The target is a bacterial DUF3224 domain-containing protein: MSKTISGSFEVKLQPLESSAQDPLMGRMSIDKSFTGPLEGSSKGEMLTARTAVDSTAGYVAIEKFSGILEGKKGGFVLQHFGIMSGGNNRLILEVLPDSGTDELMGISGKMEIKRDRGHHYDFHYDLI

The starting binder is a nanobody, numbered sequentially along its chain: EVQLVESGGGLVQAGGSLRLSCVASGITIKNNIMAWYRQPPGNERDWVATIFVIFTFYADSVKGRFTVSRDNAKNTLYLQMNSLEPEDTATYYCWDYDNNIWGQGTLVTVSS

Backbone model:
């Protein structure tokens, strides 16, 4: 039985030097600030790839959240897998098992992101 | 020859607006990761905005006031700057991250 909460976040995505030395591959920093029932911040990094087709891009990312989830203090890791192709955007965004700390030990879940007048999340999670 | 040329800077009153342009030649910036940076007088170069495919990201100090966009037909990156404040005074640079090419910069001065 999962709980579902929704809120908003701000995200900063800043390009970083990449060792790939390939114009179609990139690396970026992630800094997020979450508002709502999930309140806190996360930091992480993203690796990107583009193709000869303008609308096609892929990315993977890992970020570590720290803050408060519905009154419970702690952190956890979120893992991203995203593909944009043909106008479609598929994103898998999940809590890394066993990454929960403090009051969030045992957390599992997945997050959905919407870009509708800002950035919004739907977070579906379970605690032991 | 490959270059990025910024324009549209100048003197503007606080609360005003400017649109900066970054015209690319010798390369195509369509779908490239592009960014705007600014260097205030006597300070380090600060990140302002990133455009990645269709997504845009902004520094906290400019969020809600600045908008980055791209016109592929004109091979040009834009920065729309609204509600300008004296603290926005800086030389603004565009960066083609994919090719690691910087423009020469355009000076924006915001008077109180």
């Amino acid at each position: 039985m999962s709980k579902t909460i929704s809120g908003s976040f701000e995200v900063k995505l800043q390009p970083l030097e990449s060792s790939a030395q390939d114009p179609l591959m990139g690396r970026m920093s992630i800094d997020k600030s979450f508002t709502g029932p999930l309140e806190g911040s996360s930091k992480g990094e993203m690796l990107t790839a583009r193709t000869a087709v303008d609308s096609t891009a892929g990315y993977v990312a890992i970020e570590k959240f720290s803050g408060i989830l519905e009154g419970k203090k702690g952190g956890f890791v979120l893992q991203h897998f995203g593909i944009m192709s043909g106008g479609n955007n598929r994103l898998i965004l999940e809590v890394l098992p066993d990454s929960g700390t403090d009051e969030l030990m045992g957390i599992s879940g997945k997050m959905e992101i919407k870009r509708d007048r800002g950035h919004h999340y739907d977070f579906h999670y379970d605690l032991i | 020859e490959v270059q990025l040329v910024e324009s549209g800077g100048g003197l503007v009153q606080a609360g005003g607006s400017l649109r900066l342009s970054c015209v690319a030649s010798g390369i195509t910036i369509k779908n490239n990761i592009m960014a705007w940076y600014r260097q205030p007088p006597g300070n380090e170069r600060d990140w302002v905005a990133t455009i990645f495919v269709i997504f845009t990201f902004y520094a906290d100090s400019v969020k809600g006031r600045f908008t980055v966009s791209r016109d592929n037909a004109k091979n040009t990156l834009y920065l729309q700057m609204n509600s300008l404040e004296p603290e926005d005074t800086a030389t603004y640079y565009c960066w083609d991250y994919d090719n690691n090419i910087w423009g020469q910069g355009t000076l924006v001065t915001v008077s109180s």

All structures, and all judgments of whether binding rises, falls or holds, are computed rather than measured.

## Candidate 1: positions 50 and 98

Are p.Thr50Phe and p.Asp98Met together likely to strengthen binding? No, they probably weaken it greatly. In the starting design, our template, CDR2's Thr50 hydrogen-bonds to the target's Leu13 backbone, and CDR3's Asp98 forms a salt bridge with target Arg50. Neither hydrophobic replacement can do the same, and the variant cannot be placed reliably.

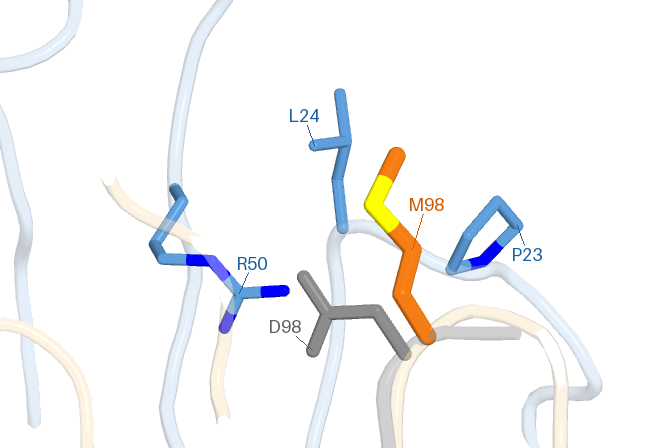
Substitution p.Asp98Met, overlaid on the template's pose near target Pro23 and Arg50, with the old side chain gray, the new one orange and target residues blue. The close-ups each come from a single predicted structure, whose polar contacts are dashed; a bond that most other predictions lack is treated as absent in the text.

## Candidate 2: position 53

True or false: the p.Val53Tyr variant would outperform the template. False, it is predicted to underperform. Val53 in CDR2 rests against target Met84, a hydrophobic pairing. With tyrosine the pose becomes uncertain, leaving no contacts to explain the decline.

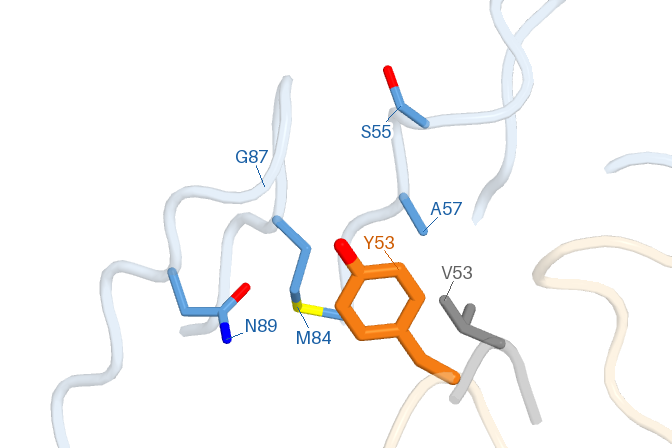
Substitution p.Val53Tyr near target Ala57 and Met84.

## Candidate 3: positions 57 and 99

Is binding lost with p.Phe57Trp and p.Asn99Leu? Yes, predicted binding declines steeply. CDR2's Phe57 covers target Val11 and Leu13, while CDR3's Asn99 only grazes target Pro23. No dependable pose emerges. Tryptophan may be too bulky for that patch, but the two effects cannot be separated.

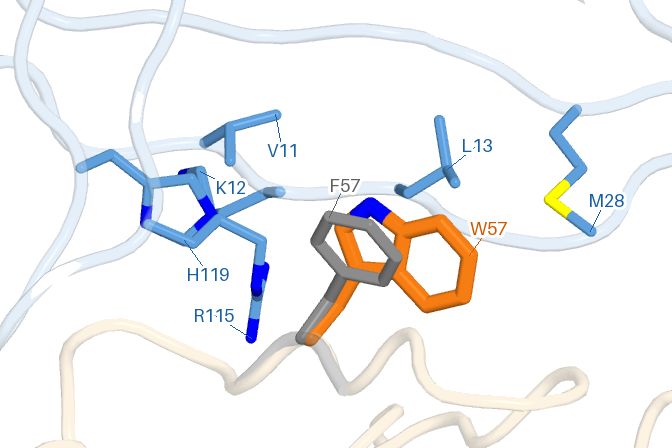
Substitution p.Phe57Trp, overlaid on the template's pose near target Val11 and Leu13.

## Candidate 4: positions 52 and 57

What do p.Phe52Asn and p.Phe57Tyr do to binding? They are predicted to weaken it severely. Phe52 in CDR2 lies against target Met28, Thr48 and Met84. Asparagine removes that ring, and tyrosine brings a hydroxyl to the hydrophobic contact at binder position 57. Either could explain why the pose is unresolved.

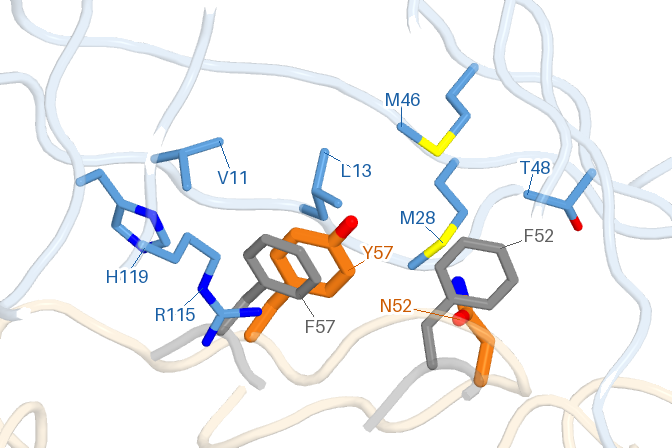
Substitutions p.Phe52Asn and p.Phe57Tyr among target Val11, Leu13, Met28 and Thr48.

## Candidate 5: position 52

Would the p.Phe52Trp variant bind less well than the template? No, it is expected to bind far better. Tryptophan keeps phenylalanine's contacts with target Met28, Thr48 and Met84 and reaches target Met46 and Tyr59 too. The larger ring probably fills this mostly hydrophobic site more completely. The binder's Asn32 also gains a hydrogen bond to target Arg50. This becomes the template.

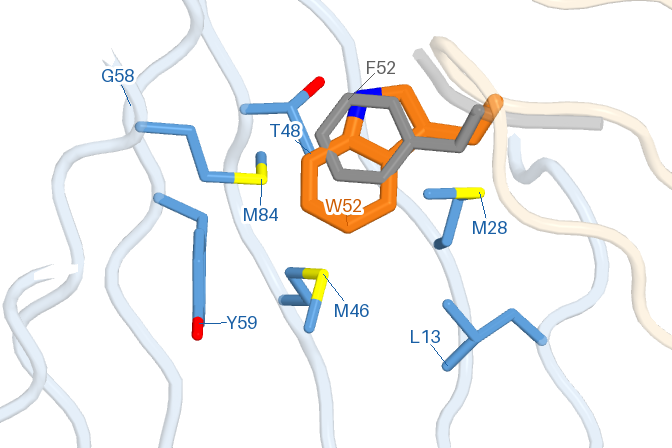
Substitution p.Phe52Trp among target Met28, Met46, Thr48, Tyr59 and Met84.

## Candidate 6: position 30

Is p.Lys30Val an upgrade? No, it is a large predicted downgrade. Lys30 in CDR1 forms a salt bridge with Asp54 in a target loop. Valine is short and uncharged, and losing that pairing plausibly explains why the variant has no reliable placement.

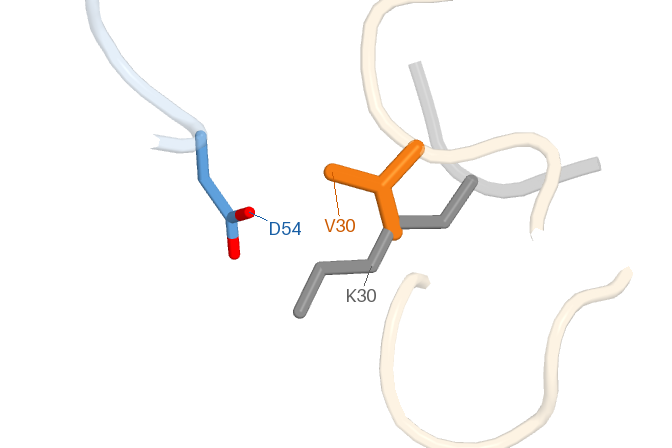
Substitution p.Lys30Val beside target Asp54.

## Candidate 7: positions 32, 50 and 57

Are p.Asn32Arg, p.Thr50Gly and p.Phe57Tyr likely to strengthen binding? No, they probably weaken it sharply. Arginine replaces CDR1's hydrogen-bond partner for target Arg50 with a like charge, glycine removes the hydroxyl that holds target Leu13, and tyrosine adds polarity beside target Val11. The pose is uncertain, and any of them could be responsible.

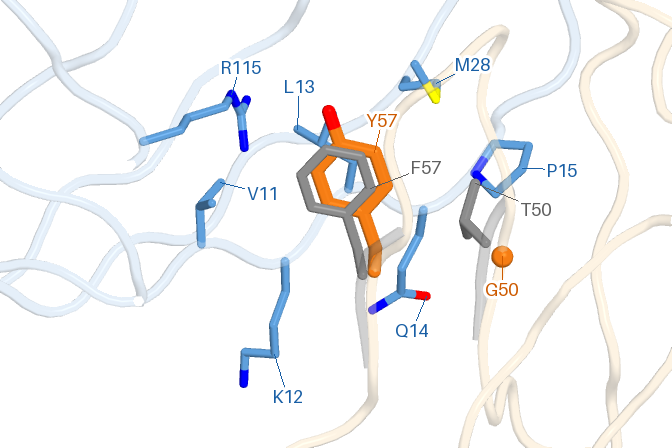
Substitutions p.Phe57Tyr and p.Thr50Gly, overlaid on the template's pose near target Val11, Leu13 and Pro15.

## Candidate 8: positions 31, 59 and 97

True or false: a variant with p.Asn31Gln, p.Ala59Thr and p.Tyr97Arg would outperform the template. False, it is predicted to fall far short. CDR1's Asn31 hydrogen-bonds to target Arg50 and Asp54, and CDR2's Ala59 only brushes target Lys12. CDR3's Tyr97 lies over target Pro15, Leu16 and Gly26, bonding to the Leu16 and Arg27 backbones. Without a trustworthy pose, the cause remains open.

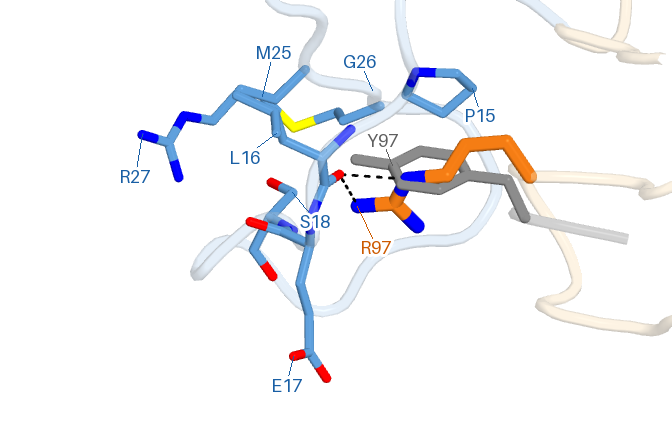
Substitution p.Tyr97Arg near target Pro15, Leu16, Gly26 and Arg27.

## Candidate 9: position 57

Is binding lost with p.Phe57Met? Yes, computed binding drops heavily, and the pose becomes unreliable. Methionine is hydrophobic too, but flexible. Target Val11 and Leu13 therefore seem to favor the flat, rigid shape of phenylalanine over hydrophobicity alone.

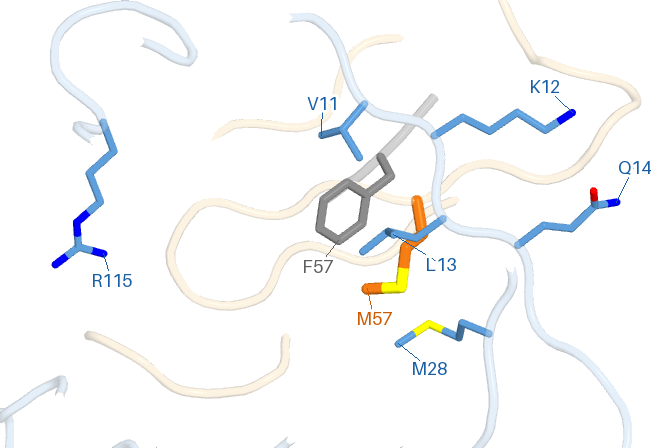
Substitution p.Phe57Met beside target Val11 and Leu13.

## Candidate 10: position 97

What does p.Tyr97Asn do to binding? It weakens predicted binding. Asparagine still touches target Pro15 and bonds to the Leu16 backbone, but gives up tyrosine's packing against Leu16 and Gly26 and its bond to Arg27. The binder's Asn31 also loses hold of target Asp54. A new hydrogen bond from binder Asn100 to target Glu17 apparently does not compensate.

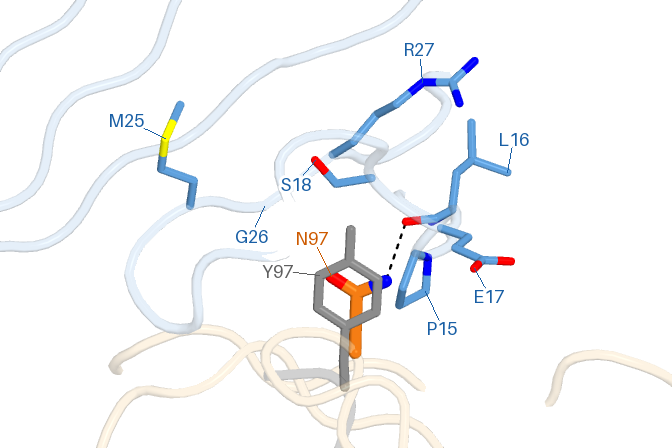
Substitution p.Tyr97Asn near target Pro15, Leu16, Gly26 and Arg27.

## Candidate 11: positions 30, 97 and 98

Would a variant with p.Lys30Asn, p.Tyr97Phe and p.Asp98Asn bind less well than the template? Yes, much less well by prediction, and with no settled pose. The asparagines remove the charges that pair with target Asp54 and Arg50, while phenylalanine lacks tyrosine's hydrogen-bonding hydroxyl. These polar losses may add up, though none is tested separately.

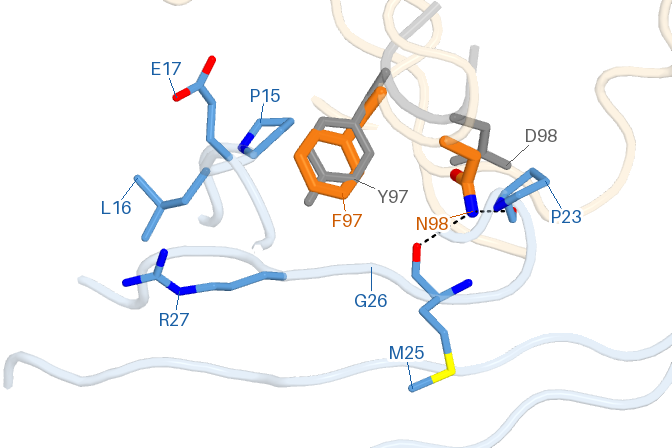
Substitutions p.Tyr97Phe and p.Asp98Asn near target Leu16, Pro23 and Arg27.

## Candidate 12: position 57

Is p.Phe57Gln an upgrade? No, the model makes it a major downgrade and cannot position it with confidence. A flexible, polar side chain probably covers target Val11 and Leu13 poorly. Along with methionine, this points to a close preference for phenylalanine.

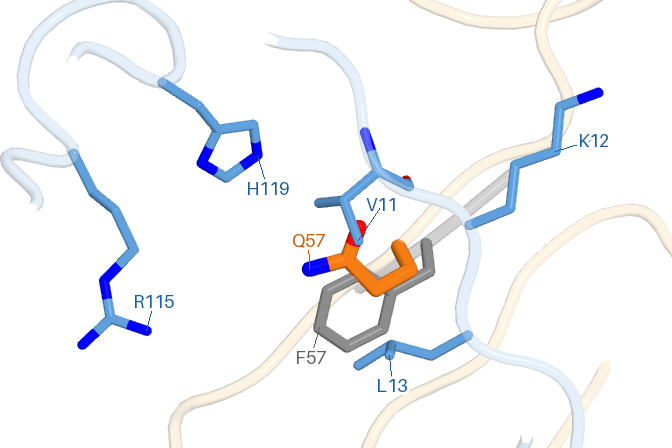
Substitution p.Phe57Gln beside target Val11 and Leu13.

## Candidate 13: positions 53 and 54

Are p.Val53Tyr and p.Ile54Asp likely to strengthen binding? Yes, likely by a wide margin. Tyr53 keeps valine's contact with target Met84, adds target Arg50 and Ala57, and hydrogen-bonds to the target's Asp54 backbone. Binder Trp52 also reaches Ala57, although binder Lys30 and Asn31 lose contacts with target Asp54. The binder's position 54, in CDR2, has no lasting target contact before or after.

Tyrosine alone fared worse in candidate 2, so its benefit may depend on Trp52, the neighboring aspartate or both. The pair enters the template.

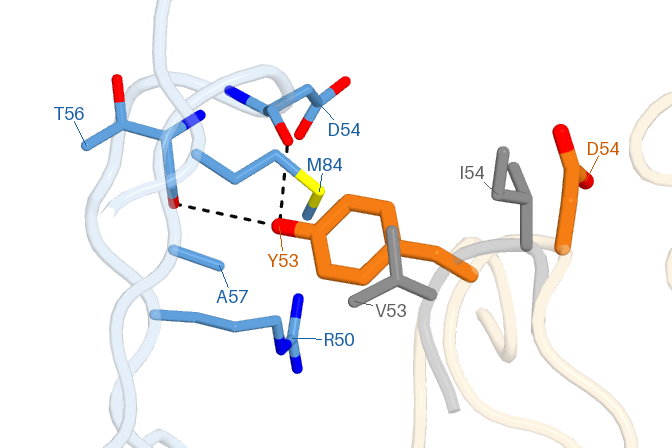
Substitutions p.Val53Tyr and p.Ile54Asp near target Arg50, Asp54, Ala57 and Met84.

## Candidate 14: positions 53 and 55

True or false: a variant with p.Tyr53Val and p.Phe55Met would outperform the template. False, it is expected to underperform. Valine loses tyrosine's hydrogen bond and its contact with target Arg50, and only skims target Ala57 and Met84. Met55 in CDR2 keeps phenylalanine's contact with target Arg115 and adds Met84. Other contacts shift both ways. Losing tyrosine is a plausible cause, but methionine may contribute.

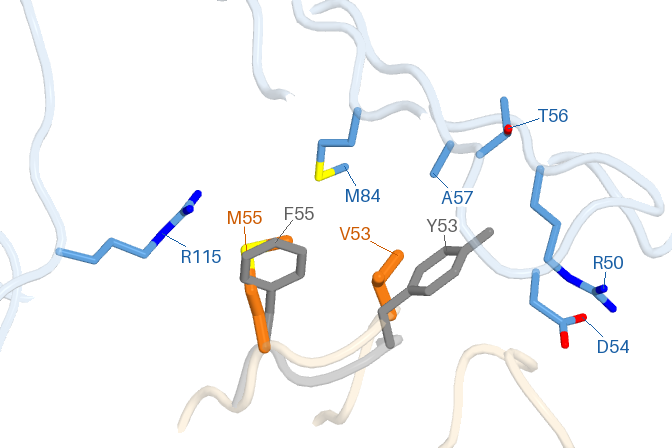
Substitutions p.Tyr53Val and p.Phe55Met near target Arg50, Ala57, Met84 and Arg115.

## Candidate 15: position 50

Is binding lost with p.Thr50Phe alone? Yes, the predicted decline is large, and no credible pose remains. Threonine fits against target Pro15 while bonding to the backbone of Leu13, on a target strand. Phenylalanine cannot make that bond and probably crowds the site.

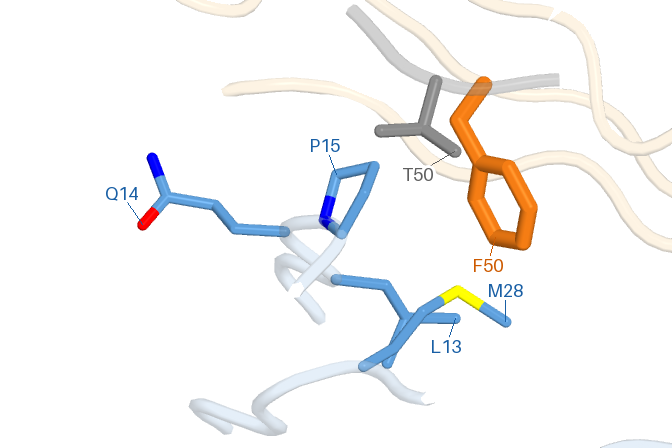
Substitution p.Thr50Phe beside target Leu13, Gln14 and Pro15.

## Candidate 16: position 100

What does p.Asn100Phe do to binding? It weakens it in the model. Neither side chain at this CDR3 position contacts the target consistently, and binder Lys30 even regains its packing against target Asp54. The contacts do not explain the decline.

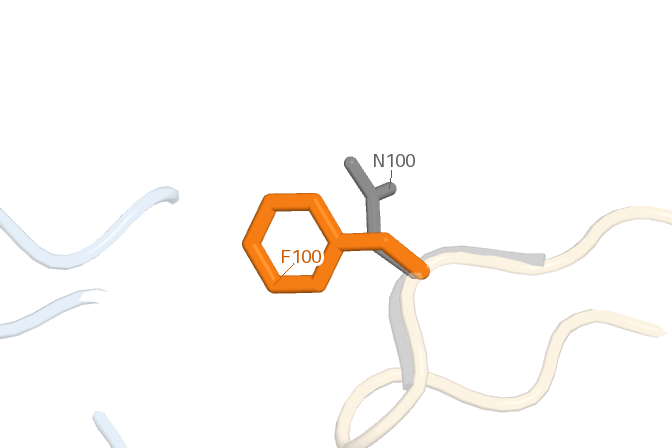
Substitution p.Asn100Phe, with no target residue close enough to draw.

## Candidate 17: positions 32, 97 and 100

Would a variant with p.Asn32Ser, p.Tyr97Asn and p.Asn100Phe bind less well than the template? No, it is predicted to bind better. Ser32 trades a hydrogen bond to target Arg50 for a glancing touch. Asn97 keeps only the contact with target Pro15 and the bond to Leu16's backbone, while Phe100 now rests against target Glu17. Binder Lys30 and Trp52 regain packing against target Asp54 and Met84, respectively.

Both CDR3 substitutions fared worse singly, p.Tyr97Asn on an earlier template. Perhaps the smaller residue at 97 lets Phe100 approach, but serine is never tested alone, so the credit belongs to the combination. All three join the template.

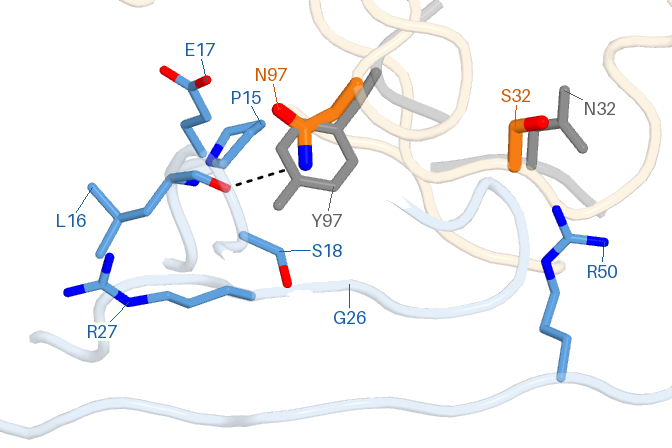
Substitutions p.Tyr97Asn and p.Asn32Ser near target Pro15, Leu16 and Arg50.

## Candidate 18: positions 50, 55 and 97

Is combining p.Thr50Asn, p.Phe55Leu and p.Asn97Gln an upgrade? No, it is a steep predicted downgrade with an uncertain pose. The new residues at 50 and 97 remain polar but have different reach, which may spoil the bonds to the target's Leu13 and Leu16 backbones. Leucine removes the ring that meets target Met84 and Arg115. Their individual effects are unknown.

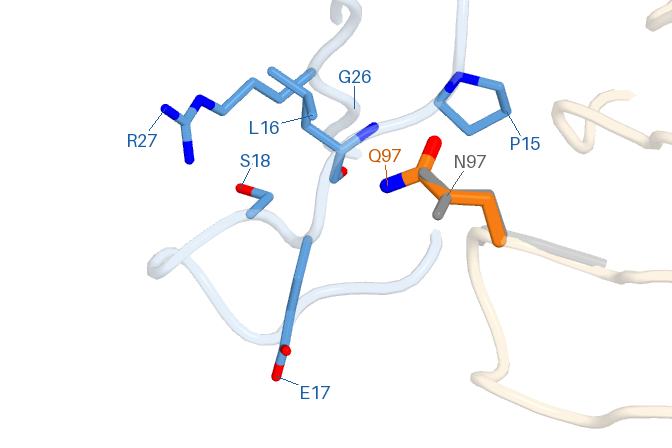
Substitution p.Asn97Gln, overlaid on the template's pose near target Pro15 and Leu16.

## What the predictions favor

Candidate 17 is the best design overall, with a confidently modelled interface and far better predicted binding than the start. It carries p.Asn32Ser, p.Phe52Trp, p.Val53Tyr, p.Ile54Asp, p.Tyr97Asn and p.Asn100Phe.

Its sequence is: EVQLVESGGGLVQAGGSLRLSCVASGITIKNSIMAWYRQPPGNERDWVATIWYDFTFYADSVKGRFTVSRDNAKNTLYLQMNSLEPEDTATYYCWDNDNFIWGQGTLVTVSS

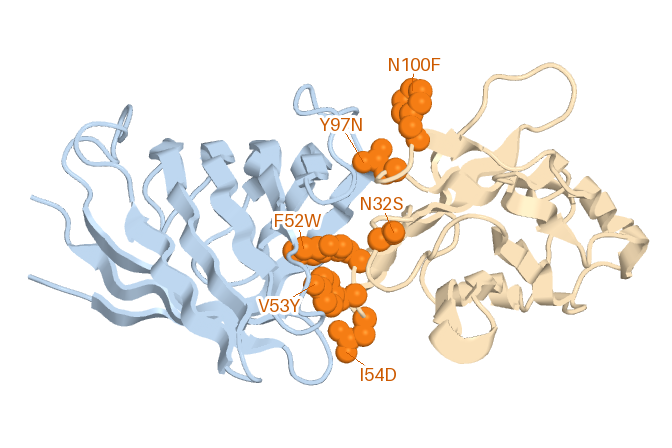
The final complex, with the target pale blue, the binder pale orange and side chains that differ from the start as orange spheres.

The predictions favor an aromatic CDR2 against the target's strands. Binder position 52 prefers tryptophan near target Thr48 and Met84, the only substitution to help on its own. Position 57 prefers phenylalanine over target Val11 and Leu13. Alongside Trp52 and an aspartate at binder position 54, Tyr53 suits the area around target Arg50, Ala57 and Met84, with Phe55 nearby against target Met84 and Arg115.

Polar anchors surround these rings. Position 50 favors threonine, small and able to bond to the target's Leu13 backbone. At 97, tyrosine and asparagine both reach the target's Leu16 backbone, but asparagine is favored only in combination with binder Ser32 and Phe100. Lys30 supplies a positive charge for target Asp54, and Asp98 a negative one for target Arg50, though Asp98 is never varied alone. Framework Asp60 and Lys63 pair with target Lys12 and Glu10, while binder Trp47 meets target Lys12 and Gln14 and binder Trp95 meets target Pro15; these are untested.

The predictions argue against bulk at binder position 50, flexible replacements for Phe57 and removing the charges that form salt bridges. They also caution against judging a substitution on one template alone, since a residue that lowers predicted binding singly can belong to a better combination.